Designing a minibinder for ribonuclease T2

The target is ribonuclease T2 from Sphingomonadaceae.

Target sequence: MVPIDGYILALSWSPQHCARARNPDRFQCENNRFGFILHGLWPQGRNGSWPQYCRPAAPLSAAVLRSNLCATPSANLMQHEWAKHGTCMARKPEAYFDQARAAYGRLRFPDTLALARRDGLTVGSLTAAMVSANGRALSARSIKIRTTRDGWLEEVQICLDRRQRFAVCGADDRPAPSPTRAIRIRL

Starting binder sequence: MKKSDLSEDKAEEYKEFSKEFKEQARRQGFTKTPKTPEEQFEKAMEELEYYEFKRKNGFDDDDLEGYE

Predicted complex (target, then binder):
Amino acid sequence: MVPIDGYILALSWSPQHCARARNPDRFQCENNRFGFILHGLWPQGRNGSWPQYCRPAAPLSAAVLRSNLCATPSANLMQHEWAKHGTCMARKPEAYFDQARAAYGRLRFPDTLALARRDGLTVGSLTAAMVSANGRALSARSIKIRTTRDGWLEEVQICLDRRQRFAVCGADDRPAPSPTRAIRIRL
Amino acid sequence: MKKSDLSEDKAEEYKEFSKEFKEQARRQGFTKTPKTPEEQFEKAMEELEYYEFKRKNGFDDDDLEGYE
Repeated sequence: MVPIDGYILALSWSPQHCARARNPDRFQCENNRFGFILHGLWPQGRNGSWPQYCRPAAPLSAAVLRSNLCATPSANLMQHEWAKHGTCMARKPEAYFDQARAAYGRLRFPDTLALARRDGLTVGSLTAAMVSANGRALSARSIKIRTTRDGWLEEVQICLDRRQRFAVCGADDRPAPSPTRAIRIRL
Repeated sequence: MKKSDLSEDKAEEYKEFSKEFKEQARRQGFTKTPKTPEEQFEKAMEELEYYEFKRKNGFDDDDLEGYE
């Protein structure tokens, strides 16, 4: 295993995913209406390296899938995240998903429905709402907002240190959008 | 096998799933759910059965567009 210097906790905004995916998961998108779901926990190596597909991934057991379906409501996504990211940070899938759910469970979300209805929402104001919901534990420097090209919220990513505590985000190949950039949140 | 024939182990899984599902909804401030906890559990089991069917038969419909 490569040395791990930190993690990205990725949170997907499900209404946006479900509106754009060509073959969306039925449980996530047809039977339910989730908000921010646990996309994945992504180990980060030294100097911004991103270890991926570090070991062959066996199919996830029914028990692992069942235990995680409420946080990540897609078996296909769980299998993908284990194969791509989990194999680089954990020996067994149970340990990976337990860590990912623990990190996800520590995060508080703002009133996203109220934000979606607000005129003039920006990257900066969404970031501030995330900070406010989590108190002094989370700073704006730990948050990355991802949008479509036309400004629809897709994902919130949280930077974590080696102990999986909130941390300042390191250098990124893709610059963060301006805090003044307008965004919209699909309902 | 009918849902009413659930073993004690399956009944415990149902209870834990329902608790976790309600907590997820509460934390996020919204969700749209089936009408009953039994329906929620059945839909979750259908998801797992469908995934297993695809895996065993070699189907690859991993349209994870937007998930990277």

All structures and binding effects here are computed rather than measured, and they may be mistaken.

1. F17Y and E47D, made together, send predicted binding sharply downward from the starting design, our first reference. In that design, F17 in binder helix 1 rests on target C70, and E47 in helix 2 lies against target F27, near the like charge of target D25. The variant cannot be placed reliably on the target, so contacts do not tell us which change does the harm. Neither is kept.

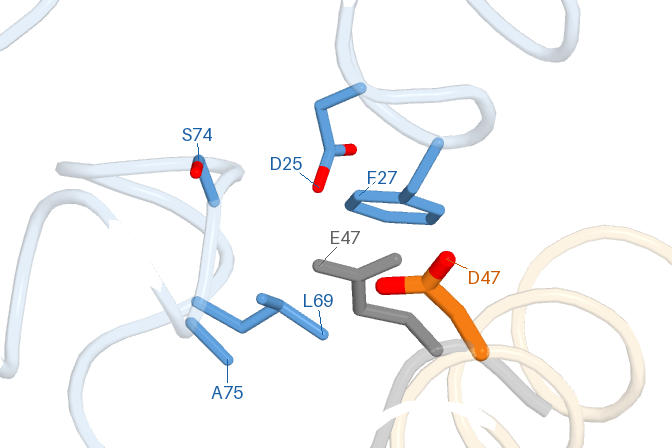
E47D near target D25, F27 and L69, with the old side chain gray, the new one orange and target residues blue. The close-ups each come from a single predicted structure, whose polar contacts are dashed; only those that persist from model to model count as bonds in the text.

2. As a variant of the reference, E13L is predicted to be a stronger binder. The glutamate in helix 1 forms a salt bridge with target R66; leucine gives this up but still lies against the arginine. Arginine has a hydrocarbon stretch below its charged tip, which may suit a nonpolar neighbor. E13L enters the reference.

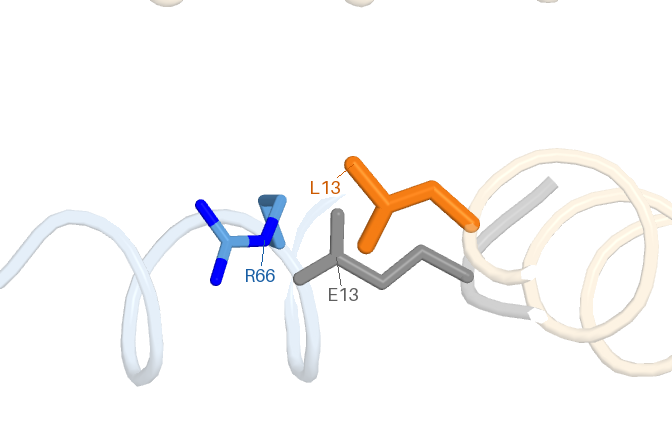
E13L beside target R66.

3. If Y67S is made, binding is likely to be poorer. Y67, in the binder's tail, sits against target H17, H39 and L77 and hydrogen-bonds to target Q28. Serine only grazes target H17, and binder L64 also loses target N76 and L77. The large ring probably helps seat the tail, and we retain it.

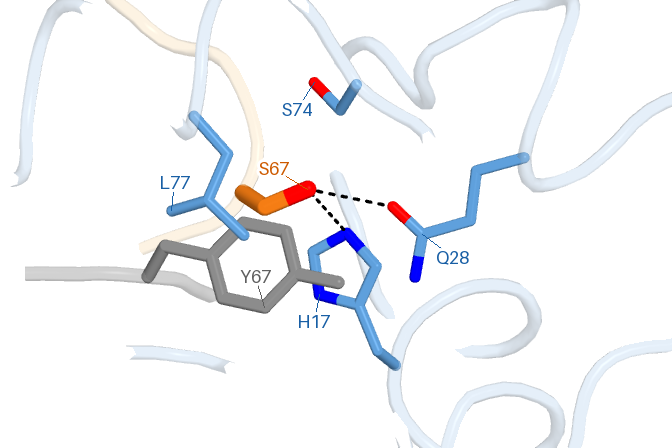
Y67S with target H17, Q28 and L77, the old binder overlaid on the new pose.

4. Against the reference, the combination K43D, E47N and L48K likely loses heavily on binding. In helix 2, K43 and E47 touch target F27, K43 pairs with target E30, and L48 nestles among target L65, R66 and L69. No dependable pose emerges for the variant. A lysine beside two leucines and an arginine is a plausible culprit, though this step does not isolate it. The reference stands.

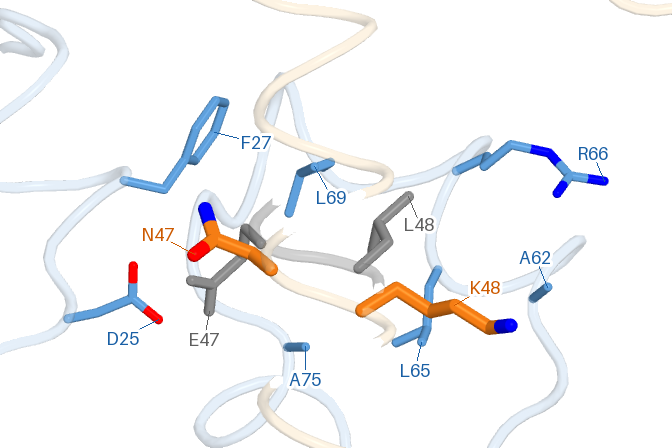
E47N and L48K with target F27, L65, R66 and L69.

5. For E20L with Q40A, the predicted direction of binding is upward. Leucine in helix 1 preserves the glutamate's contact with target C70 and adds target S67, while position 40 in helix 2 only brushes target F27 before and after. Broader nonpolar packing may explain the gain, but we cannot divide the credit. Both changes carry forward.

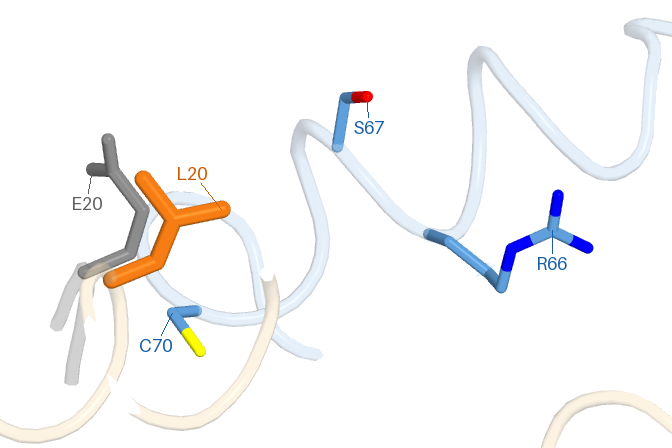
E20L with target R66, S67 and C70.

6. The R27K variant is modelled as a weaker binder than the reference. Both side chains reach from helix 1 to touch target Y104 and hydrogen-bond to the backbone of target Y104 and L107. Lysine adds target F109, while binder Y67 loses target S12. These small shifts do not explain the result. Arginine stays.

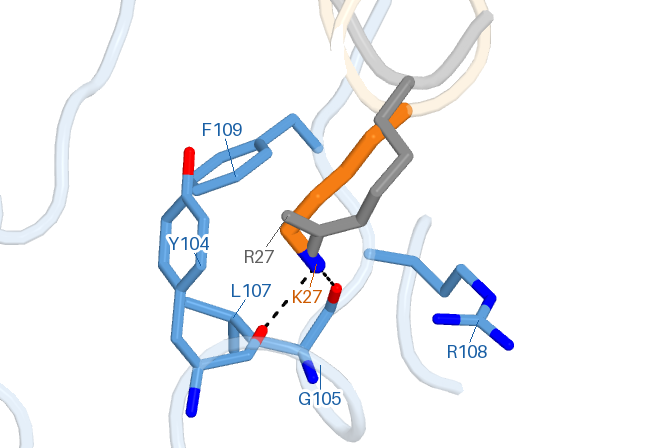
R27K with target Y104, L107 and F109.

7. If K32W, T33W and D61T are made in the binder's loops, binding is likely to be much poorer. K32 lies along target R33; afterward W33 takes that role, and W32 finds no stable partner. Position 61 remains at the fringe, near target N76. The bulky rings may distort the loop between the helices, but the cause is uncertain. We discard all three.

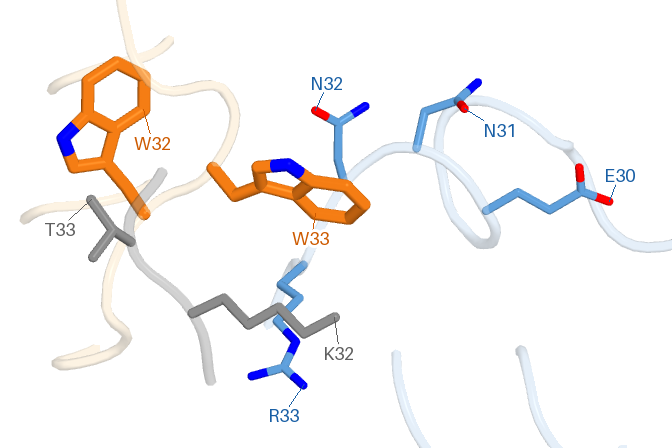
K32W and T33W with target N31, N32 and R33, the old binder overlaid on the new pose.

8. Against the reference, Y51I with L64N likely loses by a wide margin. Y51 in helix 2 covers target L65, A75 and N76, of which isoleucine reaches only A75. In the tail, N64 abandons the leucine's packing against target N76, L77 and H80 for hydrogen bonds to target H17, Q28, S74 and the D25 backbone. Polar groups must shed water to bond, so these bonds may not repay the lost packing. Neither change is kept.

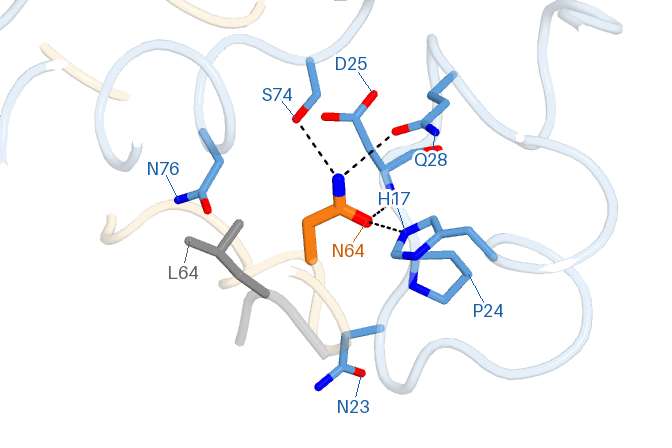
L64N with target H17, D25, Q28, S74 and N76.

9. K43D, L48I and R55W, all in helix 2, move predicted binding upward. D43 gives up the salt bridge to target E30 but keeps target F27 and adds target N31. I48 holds target L65, R66 and L69 and gains target A62. W55 stays on target P59 and extends to target Q79. Wider coverage may be the shared benefit, and K43D is evidently tolerable here despite step 4. All three join the reference.

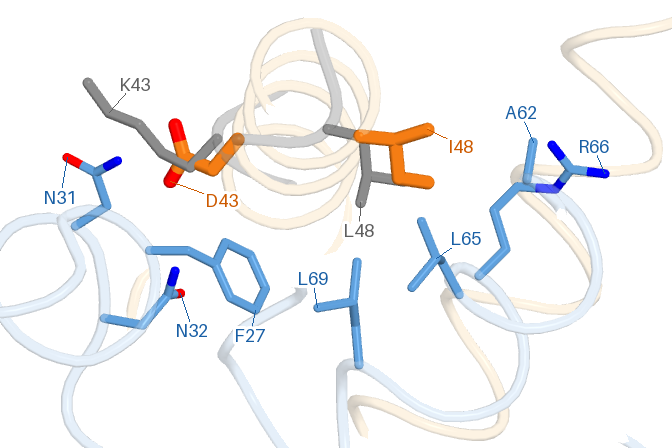
L48I and K43D with target F27, N31, A62, L65, R66 and L69.

10. As a variant of this reference, L20V is predicted to be a far weaker binder. Valine still touches target C70 but loses target S67, and binder Q24 loses its hydrogen bond to the target C70 backbone. Valine branches at the beta carbon, next to the main chain, which may unsettle helix 1 or its fit. Leucine remains.

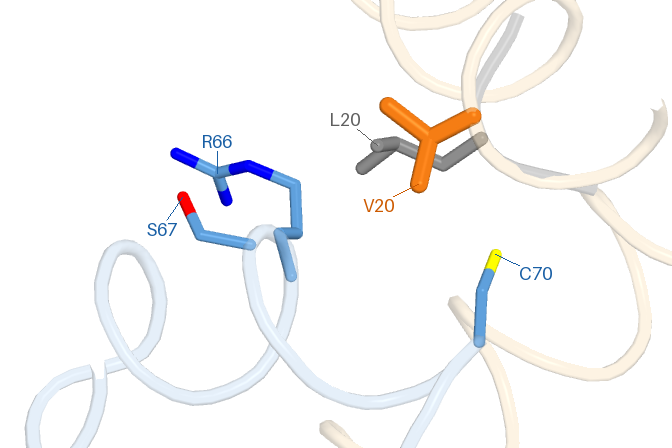
L20V with target R66, S67 and C70.

11. If K32Q and A44F are made, binding is likely to be comparable. Glutamine in the loop meets target R33 as lysine does. In helix 2, F44 adds target R66 and L69 to the alanine's contact with target F27, but binder Q24 loses its bond to target C70. Gains and losses may cancel, and the reference is unchanged.

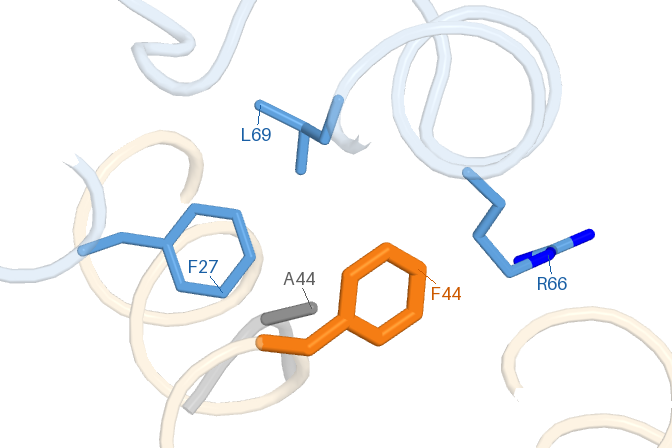
A44F with target F27, R66 and L69.

12. Against the reference, the set Q24R, Y51L and E52R likely loses badly on binding. Binder Q24 hydrogen-bonds to target Y104 and the C70 backbone; arginine bonds to the target R33 backbone instead. L51 lacks the tyrosine's bonds to target Q79 and the L60 backbone. Position 52, previously just skimming target A62, now bonds to that backbone and packs nearby, apparently without making up the losses. None is retained.

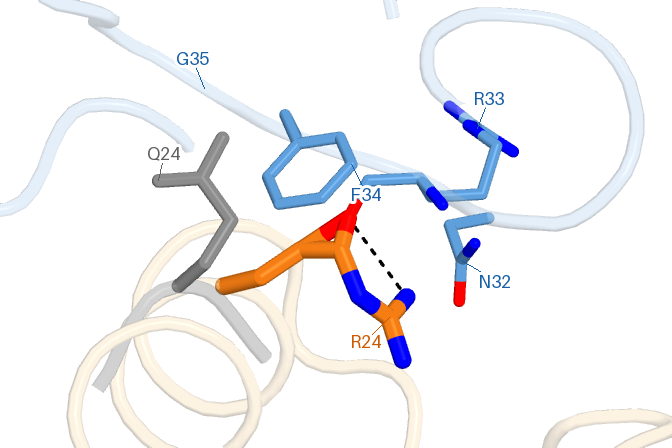
Q24R with target R33 and F34, the old binder overlaid on the new pose.

13. L20A with D43F leaves predicted binding about level. Alanine keeps target C70 and loses target S67, while F43 meets target F27 and N31 just as aspartate does. Valine also loses target S67, so that contact seems an incomplete explanation of step 10. Alanine's ease in a helix may matter, or F43 may offset a loss. We keep the reference.

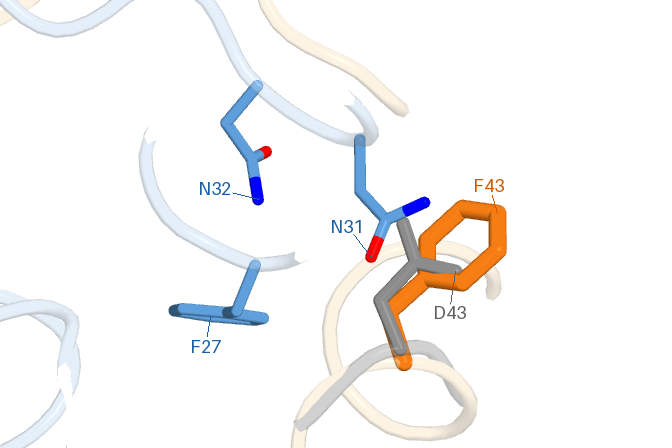
D43F with target F27, N31 and N32.

14. The variant carrying Q28F, T33D and I48E is expected to be a weaker binder. In helix 1, F28 touches target Y104 and F109 but cannot make the glutamine's hydrogen bonds to target Y104 and the F36 backbone. E48 gains a salt bridge to target R66 while leaving target L65 and L69. Binder position 33 has no lasting contact either way. Lost bonds or lost packing could be responsible, and all three changes are dropped.

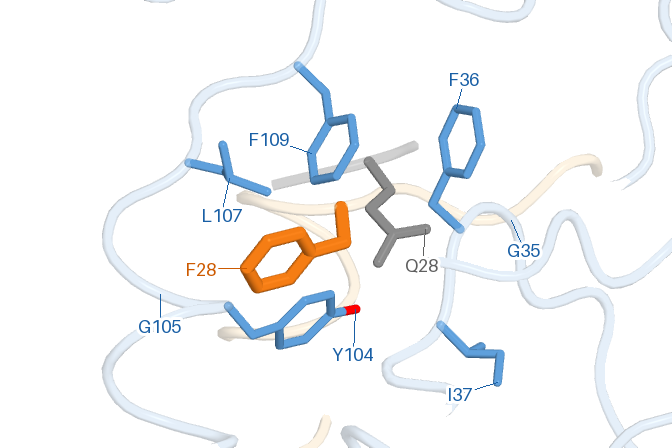
Q28F with target G35, F36, Y104 and F109.

15. If F17L is made, binding is likely to be far poorer. The phenylalanine rests on target C70, whereas leucine scarcely reaches target R66 and C70. Helix 2 is affected too: A44 loses target F27, and K54 its bond to target N76. Both side chains are hydrophobic, so the ring's size and shape probably count. F17 stays.

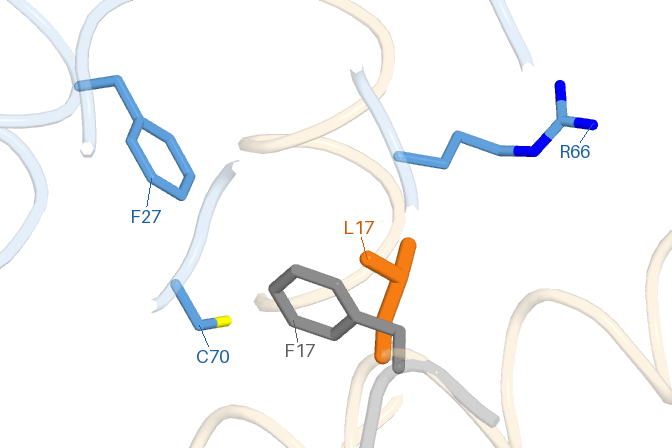
F17L with target F27, R66 and C70.

16. Against the reference, L20I with A40F and E65R likely loses a great deal of binding. I20, beta-branched like valine, loses target S67. F40 spreads over target F27, N32, F34 and C70, where alanine hardly touches anything. In the tail, R65 replaces a salt bridge to target R22 with a like charge. Binder R27 also lets go of target Y104 and L107. Branching, crowding and repulsion may each contribute, and none of these changes is kept.

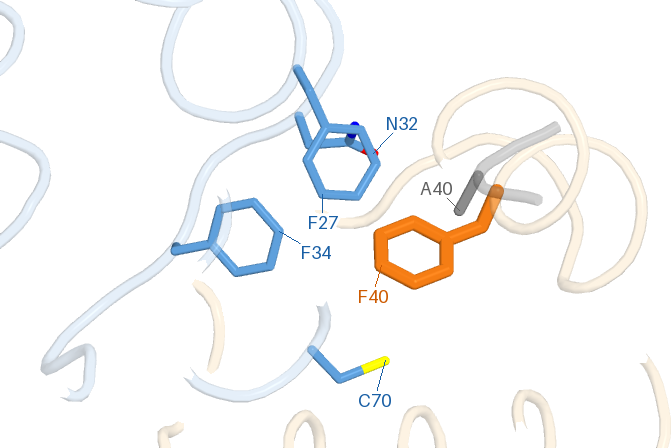
A40F with target F27, N32, F34 and C70.

The best design is the reference from step 9, carrying E13L, E20L, Q40A, K43D, L48I and R55W. It is predicted to bind far better than the start, with a confidently modelled interface.

Final sequence: MKKSDLSEDKAELYKEFSKLFKEQARRQGFTKTPKTPEEAFEDAMEEIEYYEFKWKNGFDDDDLEGYE

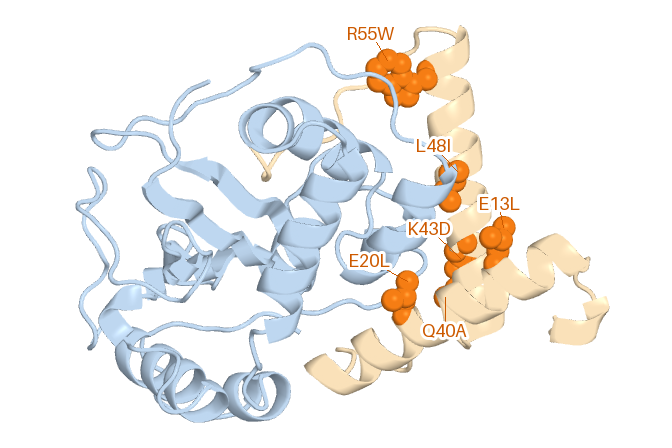
The final complex, with the target pale blue, the binder pale orange and side chains that differ from the start as orange spheres.

What does this target want from a binder? In helix 1, the predictions favor nonpolar side chains facing target R66, S67 and C70: leucine at 13, phenylalanine at 17 and leucine at 20, where alanine may be tolerated. Further along, they favor arginine over lysine at 27, and designs that keep the hydrogen-bonding glutamines at 24 and 28 beside target Y104.

In helix 2, the favored designs have an aliphatic residue at 48, tyrosine at 51 and tryptophan at 55, although this evidence comes from combined changes. Positions 43 and 44 appear more permissive. In the tail, the predictions favor tyrosine at 67 and, less certainly, leucine at 64 and an acid at 65 opposite target R22.

They argue against beta-branching at binder position 20 and against shrinking the aromatic side chains at 17 and 67. More tentatively, they disfavor either charge at 48 and paired tryptophans at 32 and 33. Added contacts seem to offer little when existing packing or hydrogen bonds are given up for them.